# Mutating a minibinder against a STAS/SEC14 domain protein

The target is a STAS/SEC14 domain-containing protein from Verrucomicrobiales.

Target sequence: MGLEDLRATAAAVAEDPGWSPDLHGLVDFSKAKLDLTANDVLRLALLMRRDGYRTNGWLAFAVGDTAAYGLVRMLSHWSRTTDRSRIFSGREEAERWLNGHVGHVPPGFGSGFNAVYETPIRNAG

Starting binder: MLRRRRRPRIIIVTPYPPRRRRRRRGRDREEFTFVLTFRNDDGDERIVEVTITYDRRTGRWRARFRISDRRRR

Predicted starting complex, target first:
Amino acid sequence: MGLEDLRATAAAVAEDPGWSPDLHGLVDFSKAKLDLTANDVLRLALLMRRDGYRTNGWLAFAVGDTAAYGLVRMLSHWSRTTDRSRIFSGREEAERWLNGHVGHVPPGFGSGFNAVYETPIRNAG
Amino acid sequence: MLRRRRRPRIIIVTPYPPRRRRRRRGRDREEFTFVLTFRNDDGDERIVEVTITYDRRTGRWRARFRISDRRRR
Repeated sequence: MGLEDLRATAAAVAEDPGWSPDLHGLVDFSKAKLDLTANDVLRLALLMRRDGYRTNGWLAFAVGDTAAYGLVRMLSHWSRTTDRSRIFSGREEAERWLNGHVGHVPPGFGSGFNAVYETPIRNAG
Repeated sequence: MLRRRRRPRIIIVTPYPPRRRRRRRGRDREEFTFVLTFRNDDGDERIVEVTITYDRRTGRWRARFRISDRRRR
């Protein structure tokens, strides 16, 4: 799965009538192999920052291996979402985390909010 | 549009690895599918399955959509 596939995915999300910038997101990469260069990740991150694609909600990512983990860390860094995103080794953990946050305002609404839970969820992977 | 039910609050994006190559004229036709699930506060879901097929003849990809609802509660 390369940049072209992910651009198409992002476009489908952005064009769906249910999309809004206030959505919280879970992206489950645990079954996919990411074939991305660093430049691909940067381009995807810049896309995530554009009007029409940018979201303000919490973001959870599930990854299946250490290579995917590194790419997603890079993505969240360049898209400026590290303060409202978390990476997990499994889909169930990611979903549980996200559901626990749906009723709360992410950082960026409440002025840096207490960023207090840097509780590193333990990743089994 | 009427006041629809509650707006979605969560989107779940589930990409699946590409793997179906129709044994057709050997055109490297790749398909991959991803599923978008939009869930509102009531737990109702609208599910959009998107299948992308890359067509090497035109250098473009084509998308097909299948939409369903899941209401459970």

All structures and outcomes here come from computation, not from experiments.

## Design 1: I10N, F34L and R39K

In the starting binder, our first baseline, strand residues I10 and F34 rest on the target's V102 and its T9 and A12, respectively. Binder R39 forms a salt bridge with target E95. The triple mutant should bind much as the baseline does.

N10 hydrogen-bonds to target N99, L34 keeps only T9, and K39 preserves the bridge while sitting near the target's like-charged R91. These trades may cancel, and the baseline stays.

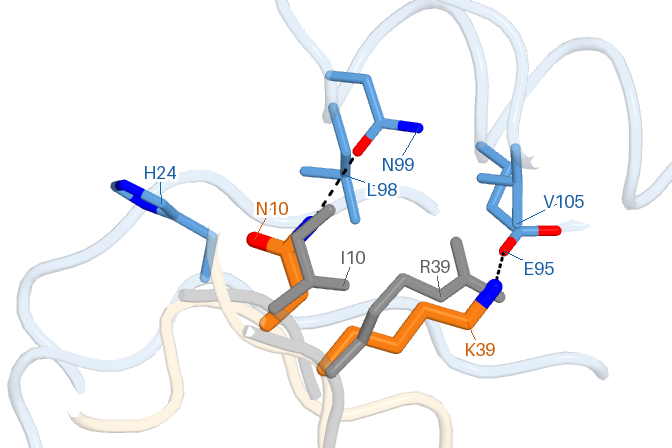
I10N and R39K near target H24, E95, L98 and N99, with the old binder laid onto the new pose (old side chains gray, new ones orange, target blue). Throughout, dashed lines are the polar contacts of just the one model drawn; the text counts only contacts that most of the models share.

## Design 2: P17Q and F32L

The binder's loop residue P17 lies against target K31, and its strand residue F32 covers target M1 and D5. After these mutations, the binder is predicted to hold on more loosely than the baseline.

Q17 finds no lasting partner, and L32 no longer reaches M1. Either loss of packing could be responsible.

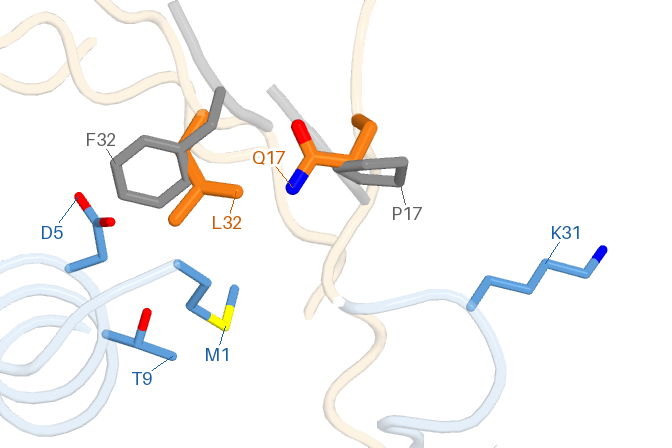
F32L and P17Q with target M1, D5, T9 and K31.

## Design 3: V13A, R39Y and V48A

Binder V13, on the first strand, makes backbone hydrogen bonds to target L26 and D28 and leans on V27. Binder R39 pairs with target E95, while V48 grazes target D16. With all three mutations present, the modelled hold loosens drastically.

No reliable pose emerges. Alanine favors strands less than valine and buries less surface, which may undermine the pairing, but the loss of R39's charge could matter too.

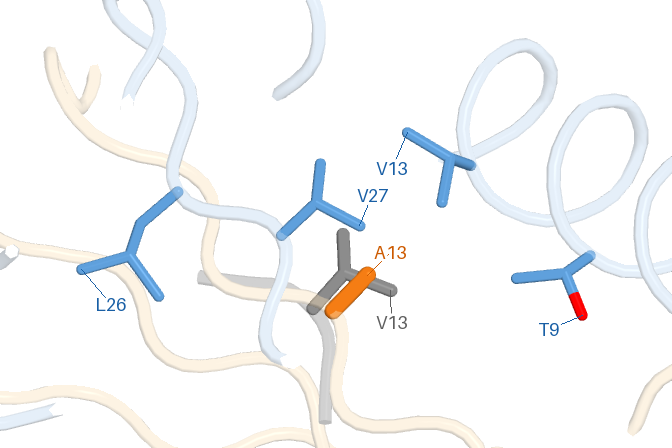
V13A with target T9, V13, L26 and V27.

## Design 4: V13I, P15L and Y16P

Binder V13 pairs with the target's strand, P15 sits against target M1 and F29, and Y16, in the following loop, touches target K31. For this variant, the predicted strength of binding grows, and it becomes the baseline.

I13 now also reaches the target's own V13. L15 keeps proline's contacts and adds a backbone hydrogen bond to target D28, while P16 only skims the surface. Nearby, binder T14 gains a hydrogen bond to target R91. Leucine has the backbone NH that proline lacks, so extended strand pairing is a plausible cause, though no mutation is tested alone.

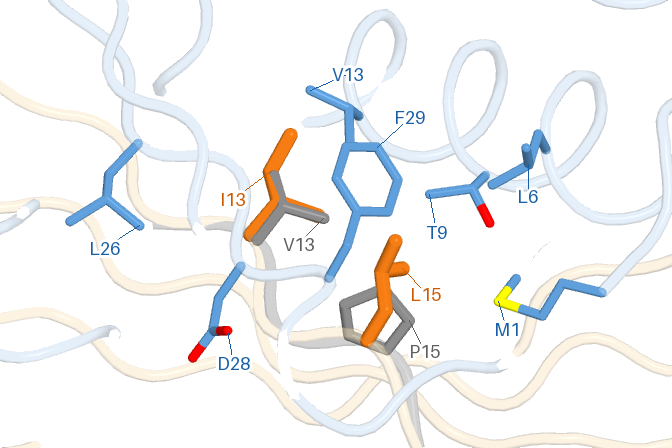
V13I and P15L with target M1, V13, L26, D28 and F29.

## Design 5: D28K and R29W

Neither D28 nor R29, on the binder's third strand, has a persistent contact with the target. This pair is probably indistinguishable from the baseline in binding.

K28 and W29 make no lasting contact either, which likely explains why a charge reversal and a bulky ring go unnoticed.

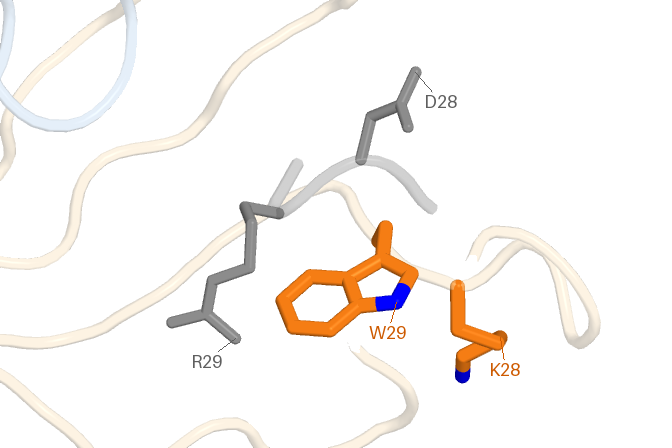
D28K and R29W, with the old binder laid onto the new pose and no target residue close enough to draw.

## Design 6: I11M and F65R

Binder I11 touches target L23 and pairs through its backbone with H24 and L26. F65, on the binder's fifth strand, rests on A12 in a target helix. The double mutant should bind more tightly than the baseline, and both mutations carry forward.

M11 keeps the pairing and extends to target V13 and W19, as a long, flexible hydrophobic side chain can. R65 hydrogen-bonds to the backbone of target A12 and forms a salt bridge with D16, which binder R46 gives up. Either mutation could supply the gain.

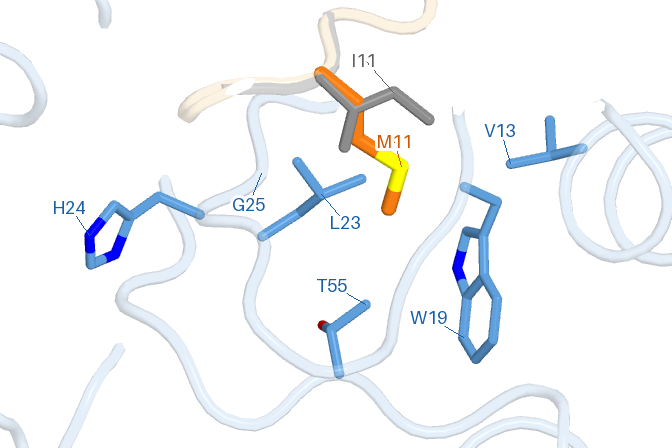
I11M with target V13, W19, L23 and H24.

## Design 7: I12H and I13S

In the binder's pairing strand, I12 lies on target L26, and I13 on target V13 and V27. After these mutations, the computed grip is far weaker than the baseline's.

The complex has no trustworthy pose. Polar side chains probably suit this greasy stretch poorly, and as in design 3, a large drop accompanies a small residue at binder position 13.

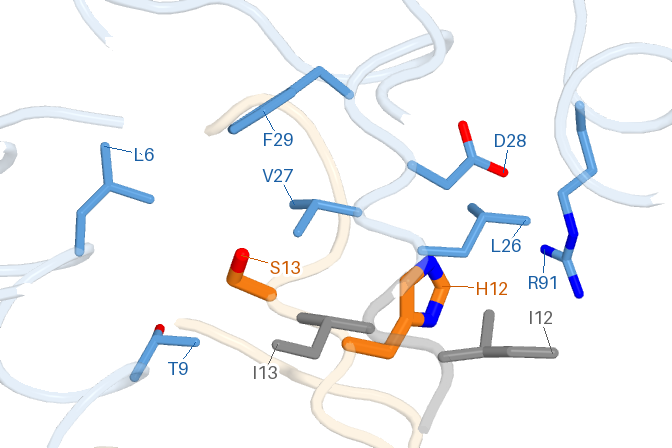
I12H and I13S near target L26, V27, D28 and F29, with the variant laid onto the earlier design's pose.

## Design 8: L15V and P18L

Binder L15 contacts target M1 and F29 and bonds to the backbone of D28, while loop residue P18 rests on target K33. With both mutated, the hold is expected to stay about the same.

V15 keeps all of those contacts and adds target A32, whereas L18 just brushes M1 and K33. Valine seems to meet the same need as leucine, offering a hydrophobic side chain and a backbone NH.

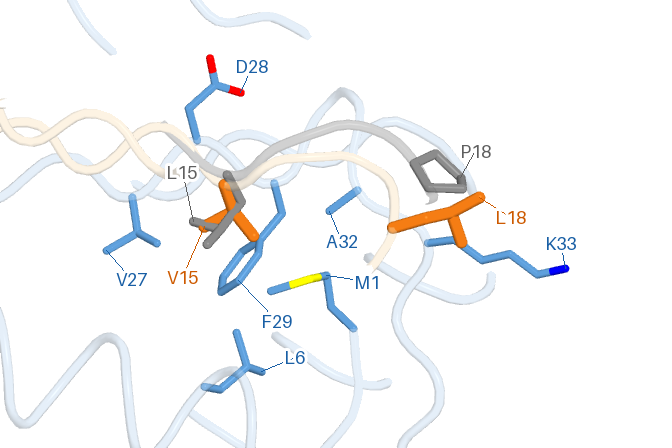
L15V and P18L with target M1, D28, F29, A32 and K33.

## Design 9: I13V, F32A and I52A

Binder I13 touches target V13 and V27, F32 covers target M1 and D5, and I52, on the fourth strand, meets target A8. For this variant, predicted binding weakens.

Binder V13 keeps its backbone bonds but loses target V13. A32 hardly reaches D5, and A52 has no stable contact. Trimming these side chains together probably leaves the target's helix poorly covered.

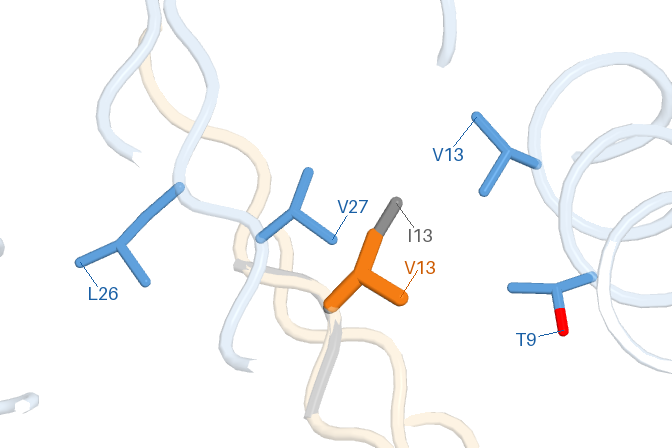
I13V with target T9, V13, L26 and V27.

## Design 10: I13V, E30L and R65E

I13V returns, again shortening the side chain against target V13 and V27. Binder E30 sits near the like-charged target D5, and R65 engages target A12 and D16. This combination is probably on a par with the baseline.

Binder V13 retains its backbone bonds, L30 removes the repulsion at D5, and E65 introduces one at D16. The effects may offset each other, but the tie suggests that the alanines matter more than the valine in design 9.

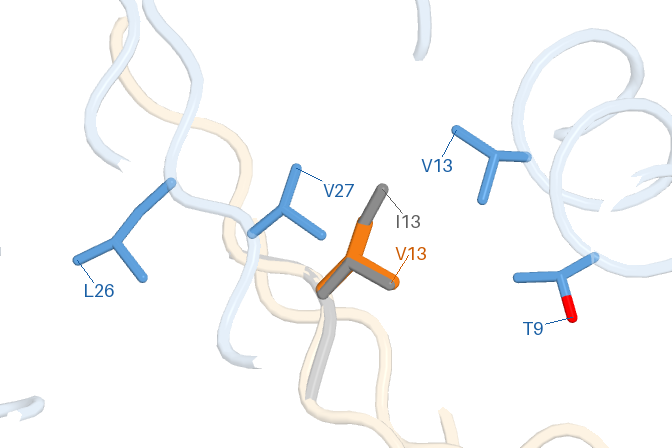
I13V with target T9, V13, L26 and V27.

## Design 11: I10H, R19H and R65E

Binder I10 rests on target L98 and V102, loop residue R19 has no regular partner, and R65 bridges to target D16. The mutant should bind about as well as the baseline.

H10 lies against target H24 and L98, H19 stays unengaged, and E65 again faces D16. A new bridge from binder R21 to target D5 may compensate. Still, another tie with glutamate suggests R65's salt bridge is dispensable.

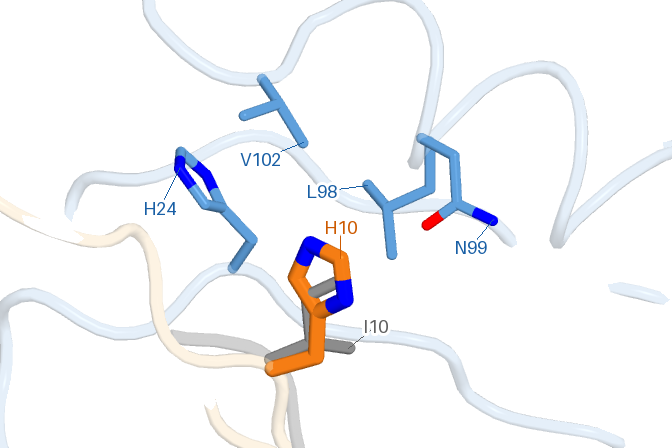
I10H with target H24, L98, N99 and V102.

## Design 12: F34Y and R65V

Binder F34 spans T9, A12 and V13 on the target's helix, and R65 bonds to target A12 and D16. After these mutations, the binder is expected to cling less tightly than the baseline.

Y34 loses target V13, V65 has no lasting contact, and binder M11 slips off target W19. Since glutamate is tolerated at position 65, the missing salt bridge alone is an unlikely explanation.

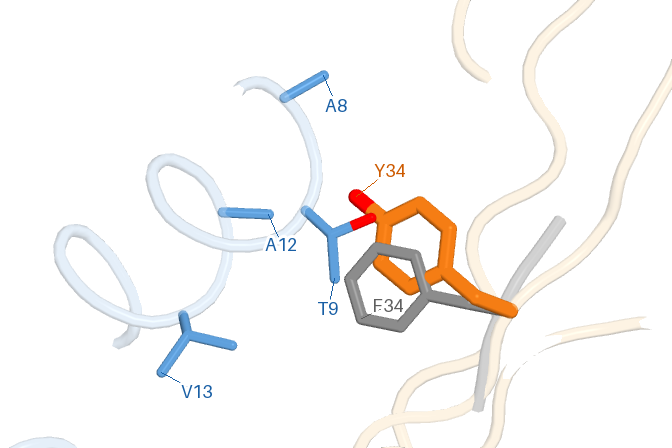
F34Y with target A8, T9, A12 and V13.

## Design 13: F34Y and V50A

The same mutation of the helix-covering F34 now comes with one at binder V50, which only grazes target A12. With this pair, the modelled hold is roughly unchanged.

Y34 keeps target T9, A12 and V13, while A50 loses its faint contact. Tyrosine can evidently fit, which points toward R65V, or the combination, as the trouble in design 12.

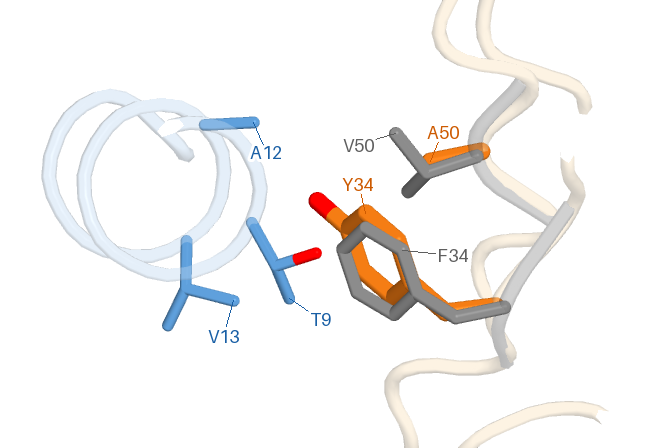
F34Y and V50A with target T9, A12 and V13.

## Design 14: V48R and W61L

Binder V48 lightly touches target D16, and W61, on the fifth strand, lies across target A8 and A11. For this variant, the computed strength of binding falls.

R48 gains a salt bridge with D16, but L61 reaches only A8. Alanines leave a flat patch on a helix that a broad ring can cover, and the new bridge may not make up for losing that ring.

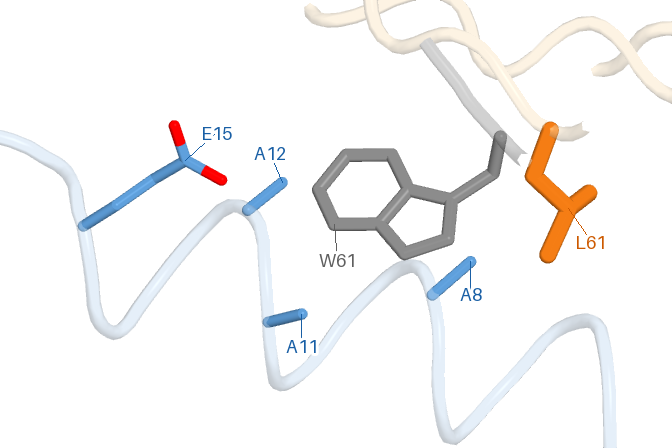
W61L with target A8, A11, A12 and E15.

## Design 15: P16D and R65L

The binder's loop residue P16 rests on target M1, and R65 engages target A12 and D16. This pair is probably a looser binder than the baseline.

D16 of the binder just skims target K31, and L65 finds no partner. Losing proline's rigidity may hurt. Both valine and leucine at position 65 also accompany declines, though the contacts don't explain why glutamate fares better.

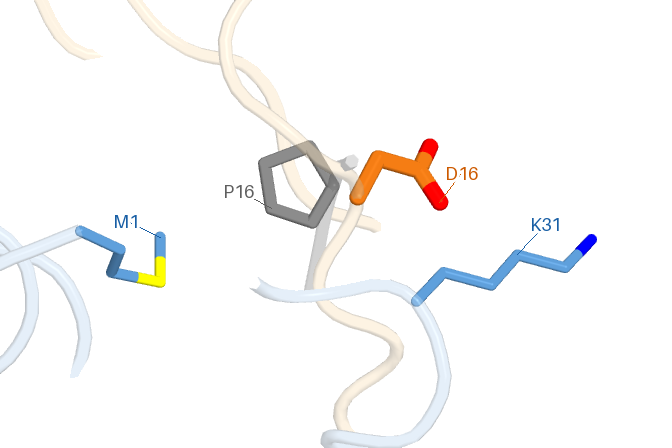
P16D with target M1 and K31.

## Design 16: R9P and L15P

At opposite ends of the binder's pairing strand, R9 bonds to the backbone of target H24 and touches V102, while L15 bonds to target D28 and contacts M1 and F29. The mutant should bind less tightly than the baseline.

P9 keeps its backbone bond and meets target L23. P15 keeps its packing but loses the D28 bond, and binder T14 lets go of target R91. This mirrors design 4, supporting the idea that position 15 needs a backbone NH, although P9 may contribute.

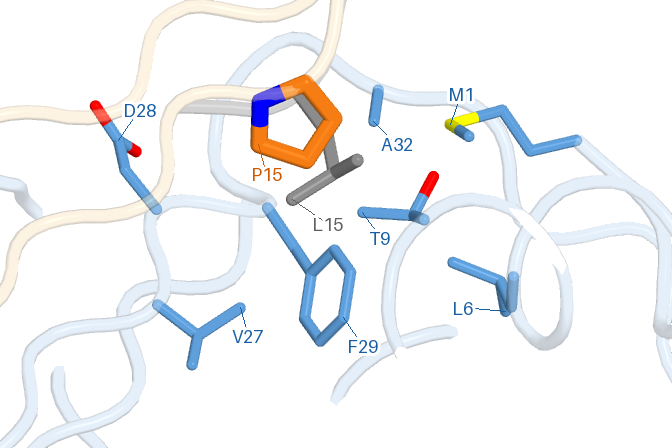
L15P with target M1, V27, D28 and F29.

## Design 17: I10T and T14V

Binder I10 lies on target L98 and V102, while T14 touches target D28 and hydrogen-bonds to R91. After these mutations, the predicted grip is about as tight as the baseline's.

T10 makes only glancing contacts, and V14 keeps D28 but cannot bond to R91. Neither lost interaction seems essential, though binder R65 gains a bridge to target E15. Both new residues are beta-branched, which may help preserve the strand.

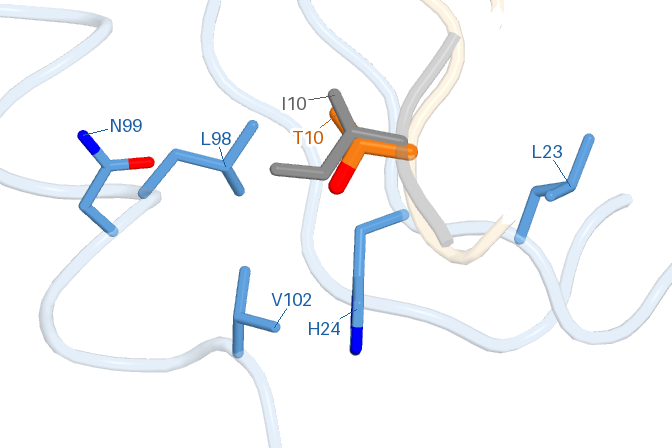
I10T with target L23, H24, L98 and V102.

## Design 18: F32Y and W61F

Binder F32 covers target M1 and D5, and W61 covers target A8 and A11. With both rings exchanged, the hold is expected to persist.

Y32 keeps its packing and adds hydrogen bonds to target T9 and the backbone of D5. F61 settles on target E4 and A8. Smaller, nonaromatic replacements at these positions accompany weaker predictions, so the rings themselves may be what counts.

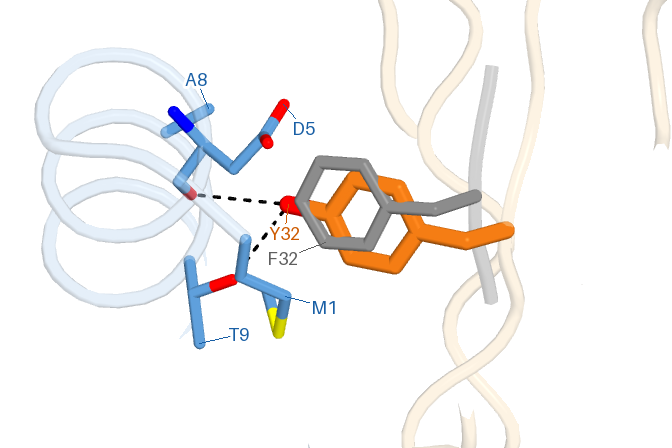
F32Y with target M1, D5, A8 and T9.

## Design 19: P18G and Y54F

Binder P18 rests on target K33, while Y54, on the fourth strand, has no consistent contact. For this variant, predicted binding strengthens, making it the new baseline.

The new residues hardly touch the target: G18 brushes M1, and F54 skims E4, D5 and A8. However, binder P17 gains a backbone hydrogen bond to target K33, and R19 settles against target D5. Glycine's flexibility may let the loop reseat itself, but Y54F could share the credit.

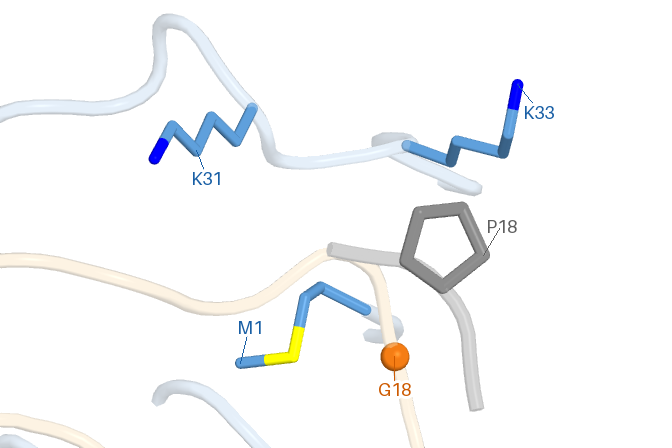
P18G with target M1, K31 and K33.

## What this target wants from a binder

Design 19 is the best overall and is predicted to bind far better than the start. It carries I11M, V13I, P15L, Y16P, P18G, Y54F and F65R.

Final binder: MLRRRRRPRIMIITLPPGRRRRRRRGRDREEFTFVLTFRNDDGDERIVEVTITFDRRTGRWRARRRISDRRRR

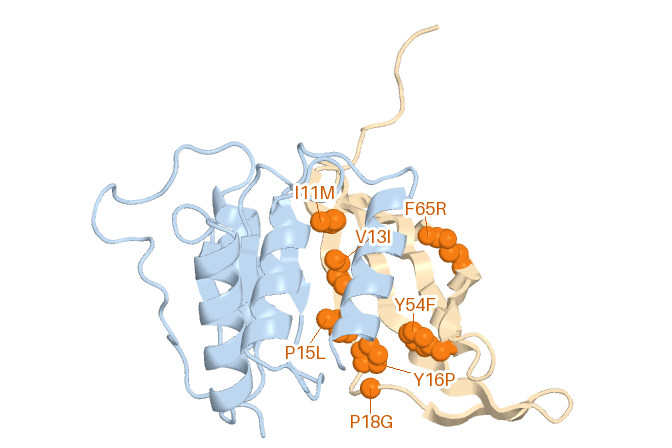
The final complex, with the target pale blue, the binder pale orange and side chains that differ from the start as orange spheres.

The predictions favor a binder strand, residues 9 to 15, that pairs with the target's backbone at H24, L26 and D28. Its core is hydrophobic: methionine at 11 reaching target W19 and L23, isoleucine at 12, isoleucine or valine at 13, and leucine or valine at 15. The best design follows this strand with a loop containing proline at 16 and glycine at 18.

Over the target's helix from D5 to V13, the models favor aromatic rings at binder positions 32, 34 and 61, supported by I52. Binder L36 and F38 cover the area around target D16, though neither is varied. R39 and R65 offer salt bridges to target E95 and D16, but position 65 also accepts glutamate, and positions 10, 28 and 29 look permissive.

With the caution that mutations always come in groups here, the predictions argue against small or polar residues at binder positions 12 and 13, proline at 15, valine or leucine at 65, and trading the rings at 32 and 61 for smaller aliphatic side chains.